# Fitting an antibody Fv to a strand face of ribosomal protein uS9

The chemical problem at this site is a mixed surface. Across a set of β-strands and the adjoining loops, exposed isoleucines lie among arginines, a lysine and several neutral polar side chains. A binder has to cover hydrocarbon while leaving the charged and polar groups next door with either a partner or access to water.

The target is small ribosomal subunit protein uS9 from Elusimicrobiota, possibly just one domain of it. All structures here are models, and every effect on binding is a computed estimate that has not been tested experimentally.

Target sequence: MGKNEAVRATGRRKNAIAQVRVLPKGEGKITVNAKPVEIYFNGLPHQVRDVRSPLEVIESAKGNDYVVKVIGGGISGQAGAARHAIARALVKVDEKNKKALKAAGFLTRDPRMVERKKSGQPKARKRFQYSKR

Starting Fv: VH: EVQLQESGPSLVKPSQTLSLTCSVTGDSVTSRSWSWIRKFPGNKLEYMGYITSGGTTEYHPSLKSRISITRDTSKNQHYLQLSSVTTEDTATYYCANFHGEYWGEGTLVTVSA VL: DIVLTQSPATLSVTPGDSVSLSCRASQSVEKLLHWYQQKSHESPRLLIKYASQSVSGIPSRFSGSGSGTDFTLSINSVETEDFGMYFCQQLDLDSPTFGGGTKLEIK

Modelled complex:
Amino acid sequence: MGKNEAVRATGRRKNAIAQVRVLPKGEGKITVNAKPVEIYFNGLPHQVRDVRSPLEVIESAKGNDYVVKVIGGGISGQAGAARHAIARALVKVDEKNKKALKAAGFLTRDPRMVERKKSGQPKARKRFQYSKR
Amino acid sequence: EVQLQESGPSLVKPSQTLSLTCSVTGDSVTSRSWSWIRKFPGNKLEYMGYITSGGTTEYHPSLKSRISITRDTSKNQHYLQLSSVTTEDTATYYCANFHGEYWGEGTLVTVSA
Amino acid sequence: DIVLTQSPATLSVTPGDSVSLSCRASQSVEKLLHWYQQKSHESPRLLIKYASQSVSGIPSRFSGSGSGTDFTLSINSVETEDFGMYFCQQLDLDSPTFGGGTKLEIK
């Protein structure tokens, strides 16, 4: 596979920047700064889930591997930037992915503009996920 | 408030290794990503490379064989090493955070026999 | 490497003039571009983040625009303290680069 054939995209969250390269014919593996995503985020499940979430919206995305570089911001911001980059890359892979990724809120830098349905459900679900202590 | 200060020799001989220290106060060296940048005579800036908050580095391709950026979290410092210097490496060297919000004062390094 | 071409190389103006400085990238950097000012014997100062985002403590006469490959720094009503070098920087994480600079000088 030629190096110019890889799909590339960027993502941002505040001061965090992410760049992704999509490697076709993969197994859904994600590396961040040369580490498996689970290792990079020190096993923190919230950040890992955020980065992986575009793959849960787009099942065909699990057929690729993702090489992500991140810089700036804190860990939460970097996870958001990485999610944003992967989502934008998936749109470049197939424009048909745009509708689902947009509906999930993954194509914006600031996800605060949540759909009416998600404002009720996401708050309860996200609060349960992030505050399970 | 974040403050950065470069330190190291002002004169280095050709073929030697240039070693500079950036001391960080007002923040942890692991809480941000840090850059080394140099300014040549003639007002040209070159981005040399960065070290991320997690310790991953990236270097300008033209310097990749000669450059090393490291850090010491206990001293709250990060470092530049540039080996095999020539007179073309004469420049003012700056440390900064990645987004360029904070810069050191810069230190002039002259490479001369 | 992404090459940033700044033009003009030198711009001579009278205080009170409004000016625009150009930065063009050899390939798209989207909005990942910062602008800096550097006066003689000083460190660079960040003026604009992400092509157009204001920076705390920077006078409002400085503004940025553009996306992709064409970017502009605008200075509305140049003041005497504004003379010096201006650089753009693109933030590709593989190899960030600076433009060659524009010197803003008094006419």
């Amino acid at each position: 596979m030629g190096k110019n054939e890889a799909v590339r995209a960027t993502g941002r969250r505040k001061n965090a920047i992410a760049q992704v390269r999509v490697l076709p014919k993969g197994e859904g593996k994600i590396t961040v700064n040369a580490k498996p995503v689970e290792i990079y985020f020190n096993g923190l499940p919230h950040q890992v889930r955020d980065v992986r979430s575009p793959l849960e919206v787009i099942e065909s995305a699990k057929g690729n591997d993702y090489v992500v570089k991140v810089i700036g911001g804190g860990i939460s911001g970097q996870a958001g930037a990485a999610r944003h980059a992967i989502a934008r890359a998936l749109v470049k892979v197939d424009e048909k992915n745009k509708k689902a990724l947009k509906a999930a809120g993954f194509l914006t830098r600031d996800p605060r503009m949540v759909e009416r349905k998600k404002s009720g459900q996401p708050k309860a679900r996200k609060r349960f996920q992030y505050s399970k202590r | 408030e974040v403050q950065l200060q470069e330190s190291g020799p002002s004169l280095v001989k050709p073929s030697q290794t240039l070693s500079l220290t950036c001391s960080v106060t007002g923040d942890s060296v692991t809480s941000r990503s840090w850059s080394w940048i140099r300014k040549f005579p003639g007002n040209k800036l070159e981005y040399m490379g960065y070290i991320t908050s997690g310790g991953t580095t990236e270097y300008h391709p033209s310097l990749k064989s000669r450059i090393s950026i490291t850090r010491d979290t206990s001293k709250n410092q990060h470092y530049l090493q540039l080996s095999s210097v020539t007179t073309e490496d004469t420049a003012t060297y700056y440390c900064a955070n990645f987004h360029g919000e904070y810069w050191g004062e810069g230190t002039l390094v002259t490479v001369s026999a | 490497d992404i090459v940033l071409t700044q033009s003009p190389a030198t711009l001579s103006v009278t205080p009170g003039d409004s000016v625009s400085l150009s930065c063009r990238a050899s390939q798209s950097v989207e909005k990942l571009l910062h602008w800096y000012q550097q006066k003689s014997h000083e460190s660079p100062r960040l003026l604009i983040k992400y092509a157009s985002q204001s920076v705390s403590g920077i006078p409002s006469r400085f503004s940025g625009s553009g996306s992709g490959t064409d970017f502009t720094l605008s200075i509305n009503s140049v003041e005497t303290e504004d003379f010096g070098m201006y650089f753009c920087q693109q933030l590709d994480l593989d190899s960030p680069t600076f433009g060659g600079g524009t010197k803003l000088e008094i006419k």

Residues are numbered sequentially along each chain, not by an antibody scheme. In the starting model, the heavy chain gathers around target Ile71, while the light chain covers target Ile17 and brings acidic side chains up to target Arg8, Lys69 and Arg88. Each variant carries one swap and is compared with the incumbent, the best design up to that point.

## Heavy S33D

Heavy Ser33, in CDR-H1, rests against target Ile71. Replacing it with aspartate is expected to help, and the variant becomes the incumbent.

Heavy Asp33 keeps the Ile71 contact and adds a hydrogen bond to the backbone of target Gly72, in the adjoining loop. The likely explanation is that the carboxylate reaches a little farther than the hydroxyl while remaining compact enough to fit.

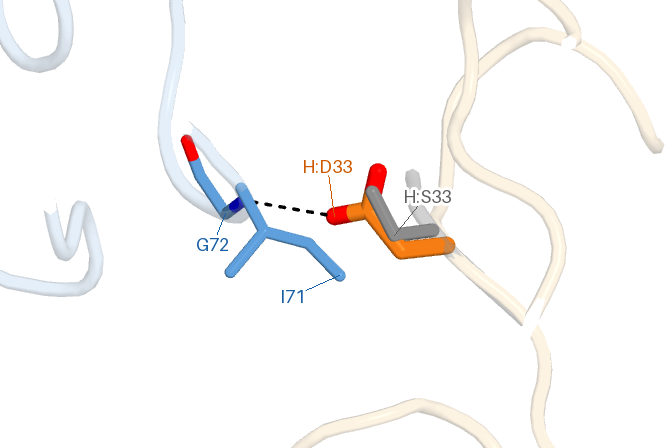
Heavy S33D beside target Ile71 and Gly72, with the old side chain gray, the new one orange and target residues blue, as in all the close-ups. Throughout, dashed lines are the polar contacts of just the one model drawn; the text follows the consensus of the predictions, so the two can differ.

## Heavy T56S

Heavy Thr56, in CDR-H2, only grazes target Asn33 in the incumbent. Trimming it to serine makes no appreciable difference to predicted binding, so threonine stays.

Serine brushes the same asparagine just as lightly. The methyl group that distinguishes the two residues apparently does little at this glancing contact.

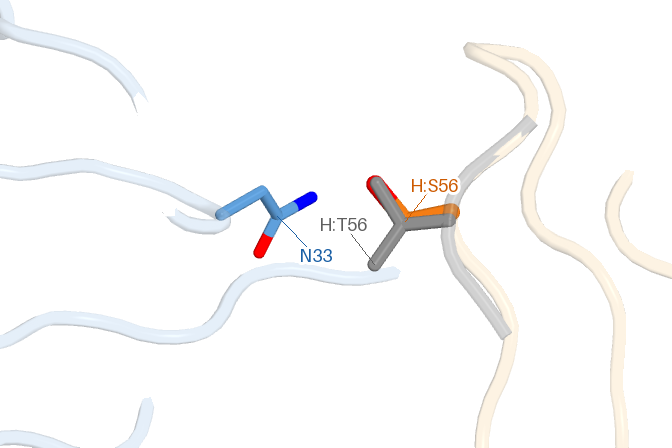
Heavy T56S next to target Asn33.

## Light Y50Q

Light Tyr50, in CDR-L2, lies against target Arg12 and hydrogen-bonds to the backbone of target Lys14. With glutamine here, binding is expected to be about the same, and the swap is not kept.

Glutamine preserves the backbone bond and trades the packing against Arg12 for a hydrogen bond to it. A long polar side chain seems able to engage this arginine about as well as a ring does.

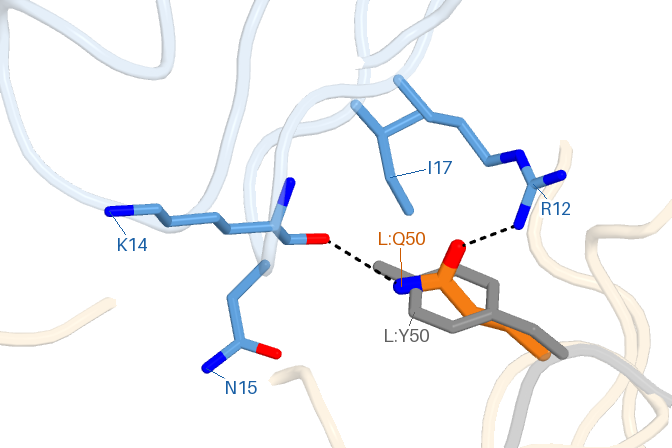
Light Y50Q with target Arg12, Lys14, Asn15 and Ile17.

## Heavy E58R

Heavy Glu58, in CDR-H2, forms a salt bridge with target Lys69, and arginine reverses its charge. The expected effect is neutral, leaving the incumbent in place.

Heavy Arg58 now puts positive charge near the lysine. Light Glu30 also loses its hydrogen bond to target Thr10, and light Asp94 its salt bridge to target Arg8. All of this looks unfavorable, and the contacts do not explain why it is tolerated.

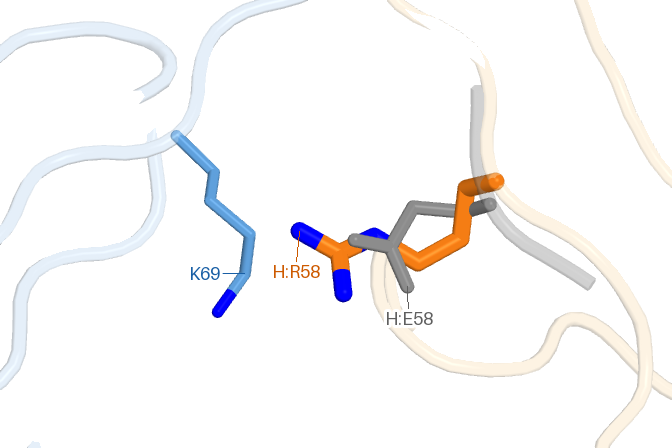
Heavy E58R near target Lys69.

## Heavy D33Y

Heavy Asp33 touches target Ile71 and bonds to the backbone of target Gly72. Putting tyrosine in its place is expected to hurt badly, so aspartate remains.

The variant cannot be placed on the target with confidence, which leaves no new contacts to interpret. Since serine and aspartate both fit, a reasonable inference is that the ring is too large for the space beside Ile71.

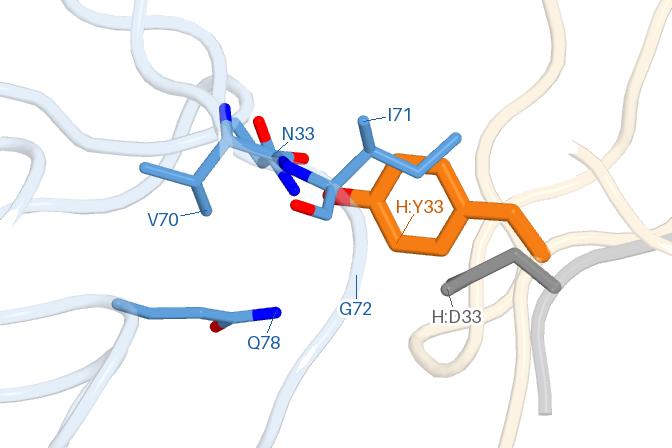
Heavy D33Y laid onto the earlier design's pose, with target Asn33, Val70, Ile71, Gly72 and Gln78.

## Heavy Y50N

Heavy Tyr50, in CDR-H2, also packs against target Ile71. The swap to asparagine is expected to hurt severely and is dropped.

Here too the modelling yields no reliable arrangement of the complex. A short amide offers far less surface to an isoleucine than an aromatic ring does, so lost hydrophobic cover is a plausible cause.

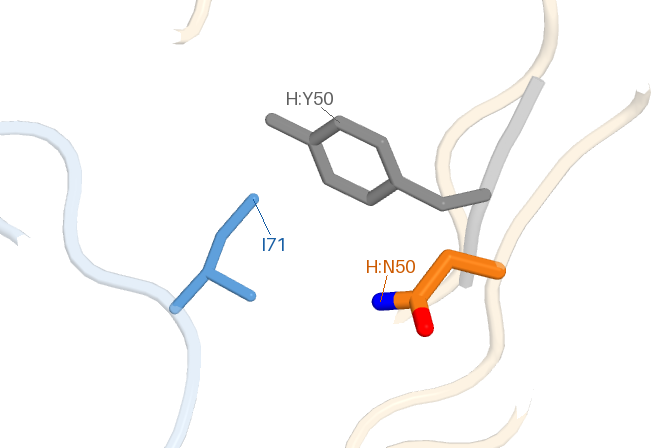
Heavy Y50N near target Ile71.

## Heavy T52F

Heavy Thr52 is another CDR-H2 residue in contact with target Ile71. Phenylalanine is expected to hurt a great deal, and the incumbent keeps its threonine.

The ring actually touches more of the target, reaching Asn33 and Val70 as well as Ile71, so the contacts alone do not account for the result. It may crowd a spot suited to a small residue. A wider footprint need not mean a better fit.

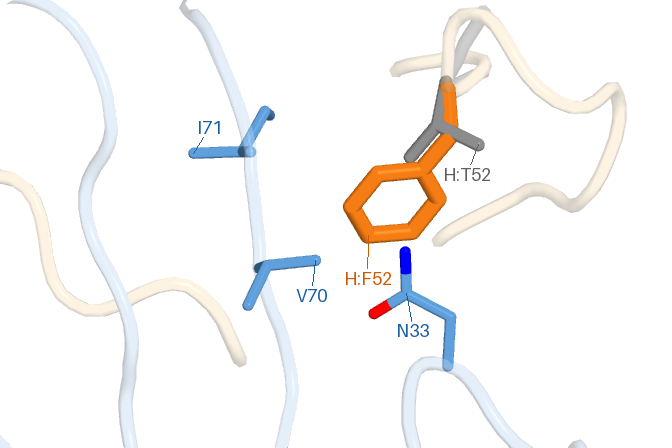
Heavy T52F with target Asn33, Val70 and Ile71.

## Light D92Y

Light Asp92, in CDR-L3, makes a salt bridge with target Arg8 and a hydrogen bond with target Gln19. Tyrosine here is expected to hurt substantially and is not carried forward.

The ring settles against target Thr10 and makes neither of the old interactions. Nearby, light Asp94 loses its salt bridge to target Lys69. That spread suggests that the bulky side chain disturbs how the loop meets the strands, beyond simply removing a charge.

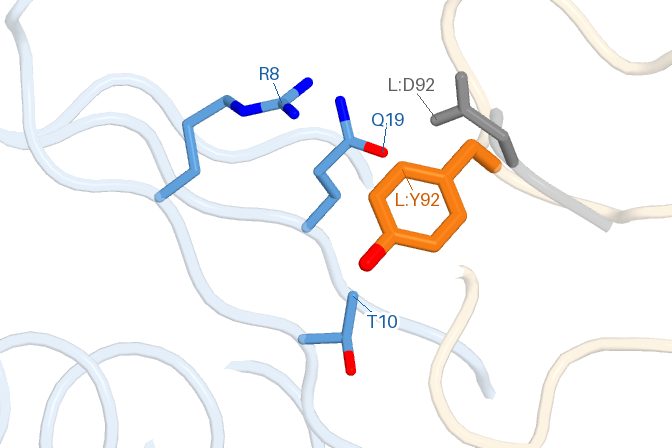
Light D92Y with target Arg8, Thr10 and Gln19.

## Light E30D

Light Glu30, in CDR-L1, hydrogen-bonds to target Thr10 and pairs with Arg88 on a target helix. Shortening it to aspartate is expected neither to help nor to hurt, so glutamate is retained.

Both interactions survive. The long, flexible arginine can probably meet a carboxylate presented at either length.

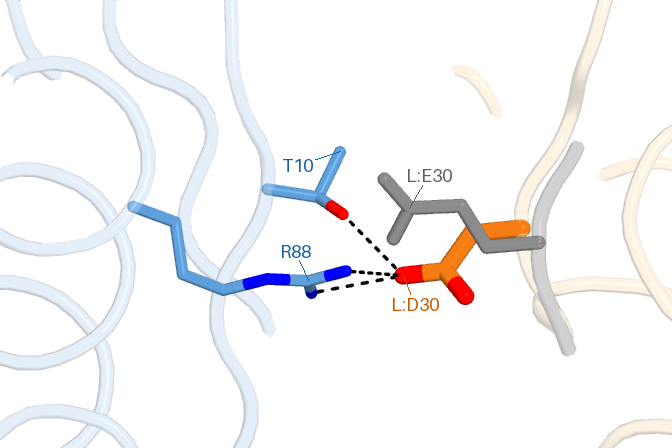
Light E30D with target Thr10 and Arg88.

## Heavy H99F

Heavy His99, in CDR-H3, contacts target Asn15 and Ile17 and hydrogen-bonds to the Asn15 backbone. Phenylalanine is expected to help, and this variant, which also carries heavy S33D, takes over as the incumbent.

Heavy Phe99 gives up Asn15, keeps Ile17 and extends to target Ile71 and Gly72. A nonpolar ring of broadly similar size now spans both isoleucines, and covering that hydrocarbon probably outweighs the lost hydrogen bond.

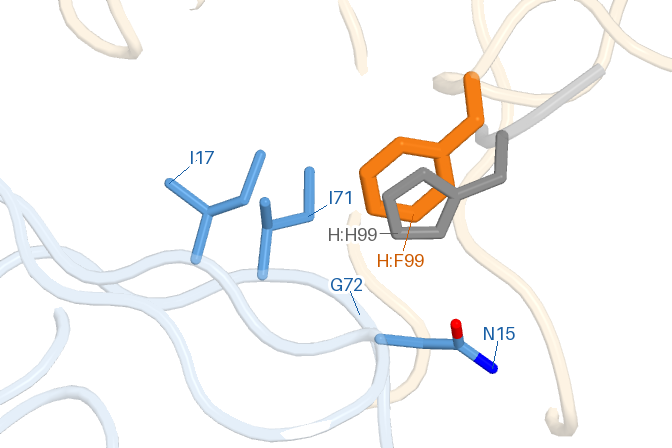
Heavy H99F with target Asn15, Ile17, Ile71 and Gly72.

## Light L93D

Light Leu93, in CDR-L3, nestles against target Gln19, Lys69, Val70 and Ile71, while its backbone hydrogen-bonds to Gln19. The change to aspartate is expected to hurt greatly, and leucine stays.

No trustworthy pose emerges. Although the nearby lysine might seem to invite an acid, this position probably needs a fitted hydrophobic side chain, and a carboxylate would be costly to strip of water beside valine and isoleucine.

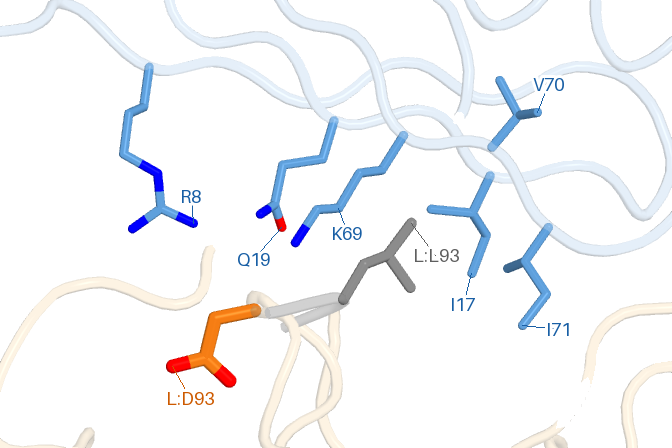
Light L93D laid onto the earlier design's pose, with target Arg8, Ile17, Gln19, Lys69, Val70 and Ile71.

## Heavy Y50S

This variant puts serine in place of heavy Tyr50, whose ring leans on target Ile71. It is expected to hurt by a wide margin, so the incumbent is unchanged.

Serine holds no consistent contact with the target. CDR-L3 is affected too: light Leu93 picks up target Ala18, and light Asp94 loses a hydrogen bond to target Gln19. Taken with the asparagine result, this suggests that small polar residues cannot replace the ring's cover of Ile71.

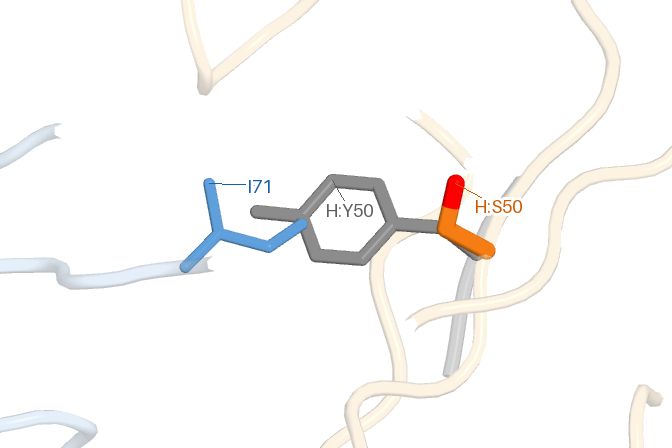
Heavy Y50S near target Ile71.

## Light Y50A

In the present incumbent, light Tyr50 packs against target Arg12 and Ile17. Cutting it back to alanine is expected to hurt, though less than the heavy Tyr50 swaps do, and tyrosine is kept.

Alanine scarcely reaches Arg12, and light Glu30 loses its hydrogen bond to target Thr10. Because glutamine is tolerated in the earlier background, what seems to matter is enough length to engage the arginine, with or without a ring.

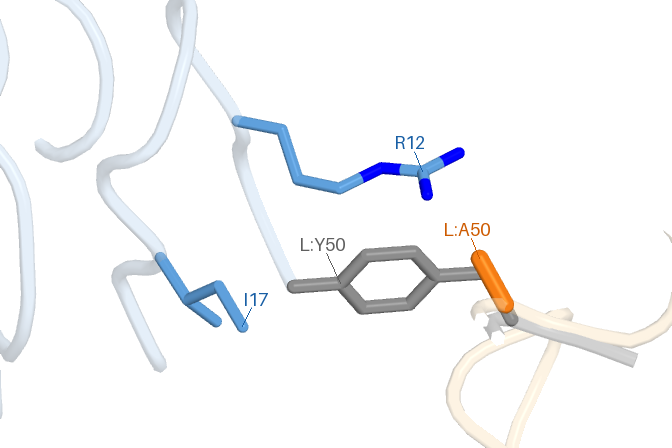
Light Y50A with target Arg12 and Ile17.

## Light D92N

Asparagine keeps the shape of light Asp92, the partner of target Arg8 and Gln19, but removes its charge. Expected binding is essentially unchanged, and aspartate stays in the incumbent.

Light Asn92 has only a faint contact with Gln19. The hydrogen bonds from light Glu30 to target Thr10 and from light Asp94 to Gln19 also disappear. The contacts do not show what compensates, but the contrast with tyrosine suggests that compact size matters more here than the salt bridge.

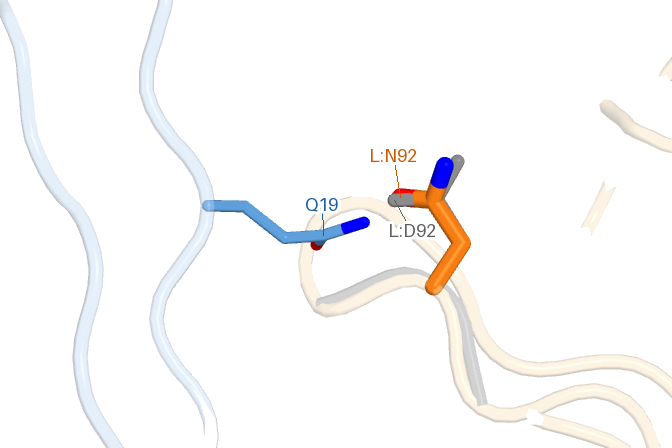
Light D92N near target Gln19, with the old binder laid onto the new pose.

## Light L93W

Tryptophan offers a much larger hydrophobic side chain in place of light Leu93, which sits against target Gln19, Lys69, Val70 and Ile71. A large loss follows in the prediction: the swap is expected to hurt and is set aside.

The backbone bond to Gln19 persists, but the indole lies against target Arg8, Ala9, Thr10 and Gln19, away from Val70 and Ile71. Light Asp94 loses its links to Arg8 and Gln19, and heavy Glu58 no longer packs against Lys69. The ring is probably too big for leucine's place, so hydrophobicity seems useful here only in the right shape.

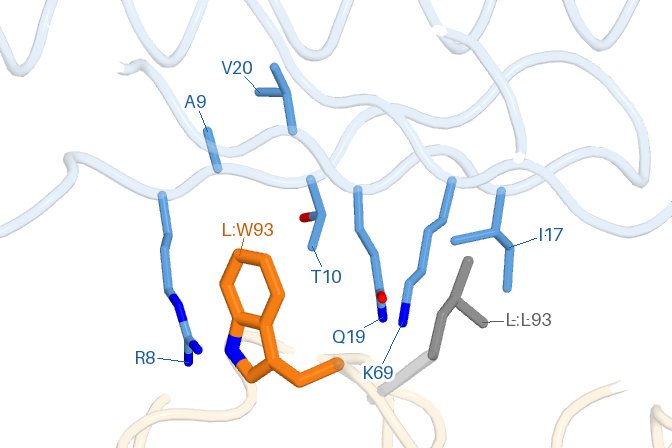
Light L93W with target Arg8, Ala9, Thr10, Ile17, Gln19, Val20 and Lys69.

## The resulting design

The best design overall is heavy S33D + H99F, with the light chain unchanged. It is predicted to bind far better than the starting Fv, and its interface is modelled with confidence.

Final Fv: VH: EVQLQESGPSLVKPSQTLSLTCSVTGDSVTSRDWSWIRKFPGNKLEYMGYITSGGTTEYHPSLKSRISITRDTSKNQHYLQLSSVTTEDTATYYCANFFGEYWGEGTLVTVSA VL: DIVLTQSPATLSVTPGDSVSLSCRASQSVEKLLHWYQQKSHESPRLLIKYASQSVSGIPSRFSGSGSGTDFTLSINSVETEDFGMYFCQQLDLDSPTFGGGTKLEIK

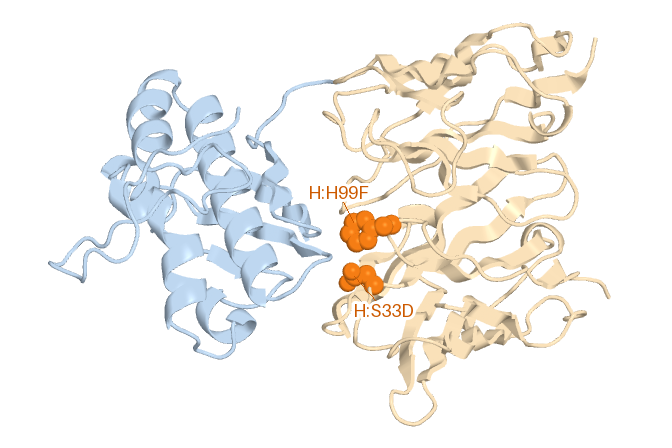
The whole final complex, with the target pale blue, the binder pale orange and the side chains that differ from the start shown as orange spheres.

## What this target asks of a binder

The predictions favor close, well-sized cover of target Ile71 and Ile17. That means a ring at heavy 50, phenylalanine at heavy 99 to span both isoleucines, and leucine at light 93. Beside them, the models prefer compact residues: threonine at heavy 52, and aspartate at heavy 33 to reach the target's Gly72 backbone. Heavy Phe98 and light Leu32 also cover the isoleucines, but neither is varied here.

The polar surroundings appear more forgiving. Light 50 needs the reach of tyrosine or glutamine toward target Arg12, light 92 accepts aspartate or asparagine, light 30 takes either acid, and heavy 56 takes threonine or serine. The salt bridges from heavy 58 and light 92 each seem dispensable. Light Asp94 pairs with target Arg8, Arg21 and Lys69 in the final model, though its importance is untested.

The changes to avoid, on these predictions, are bulky rings at heavy 33, heavy 52, light 92 or light 93, an acid at light 93, small polar residues at heavy 50, and truncation of light 50 to alanine.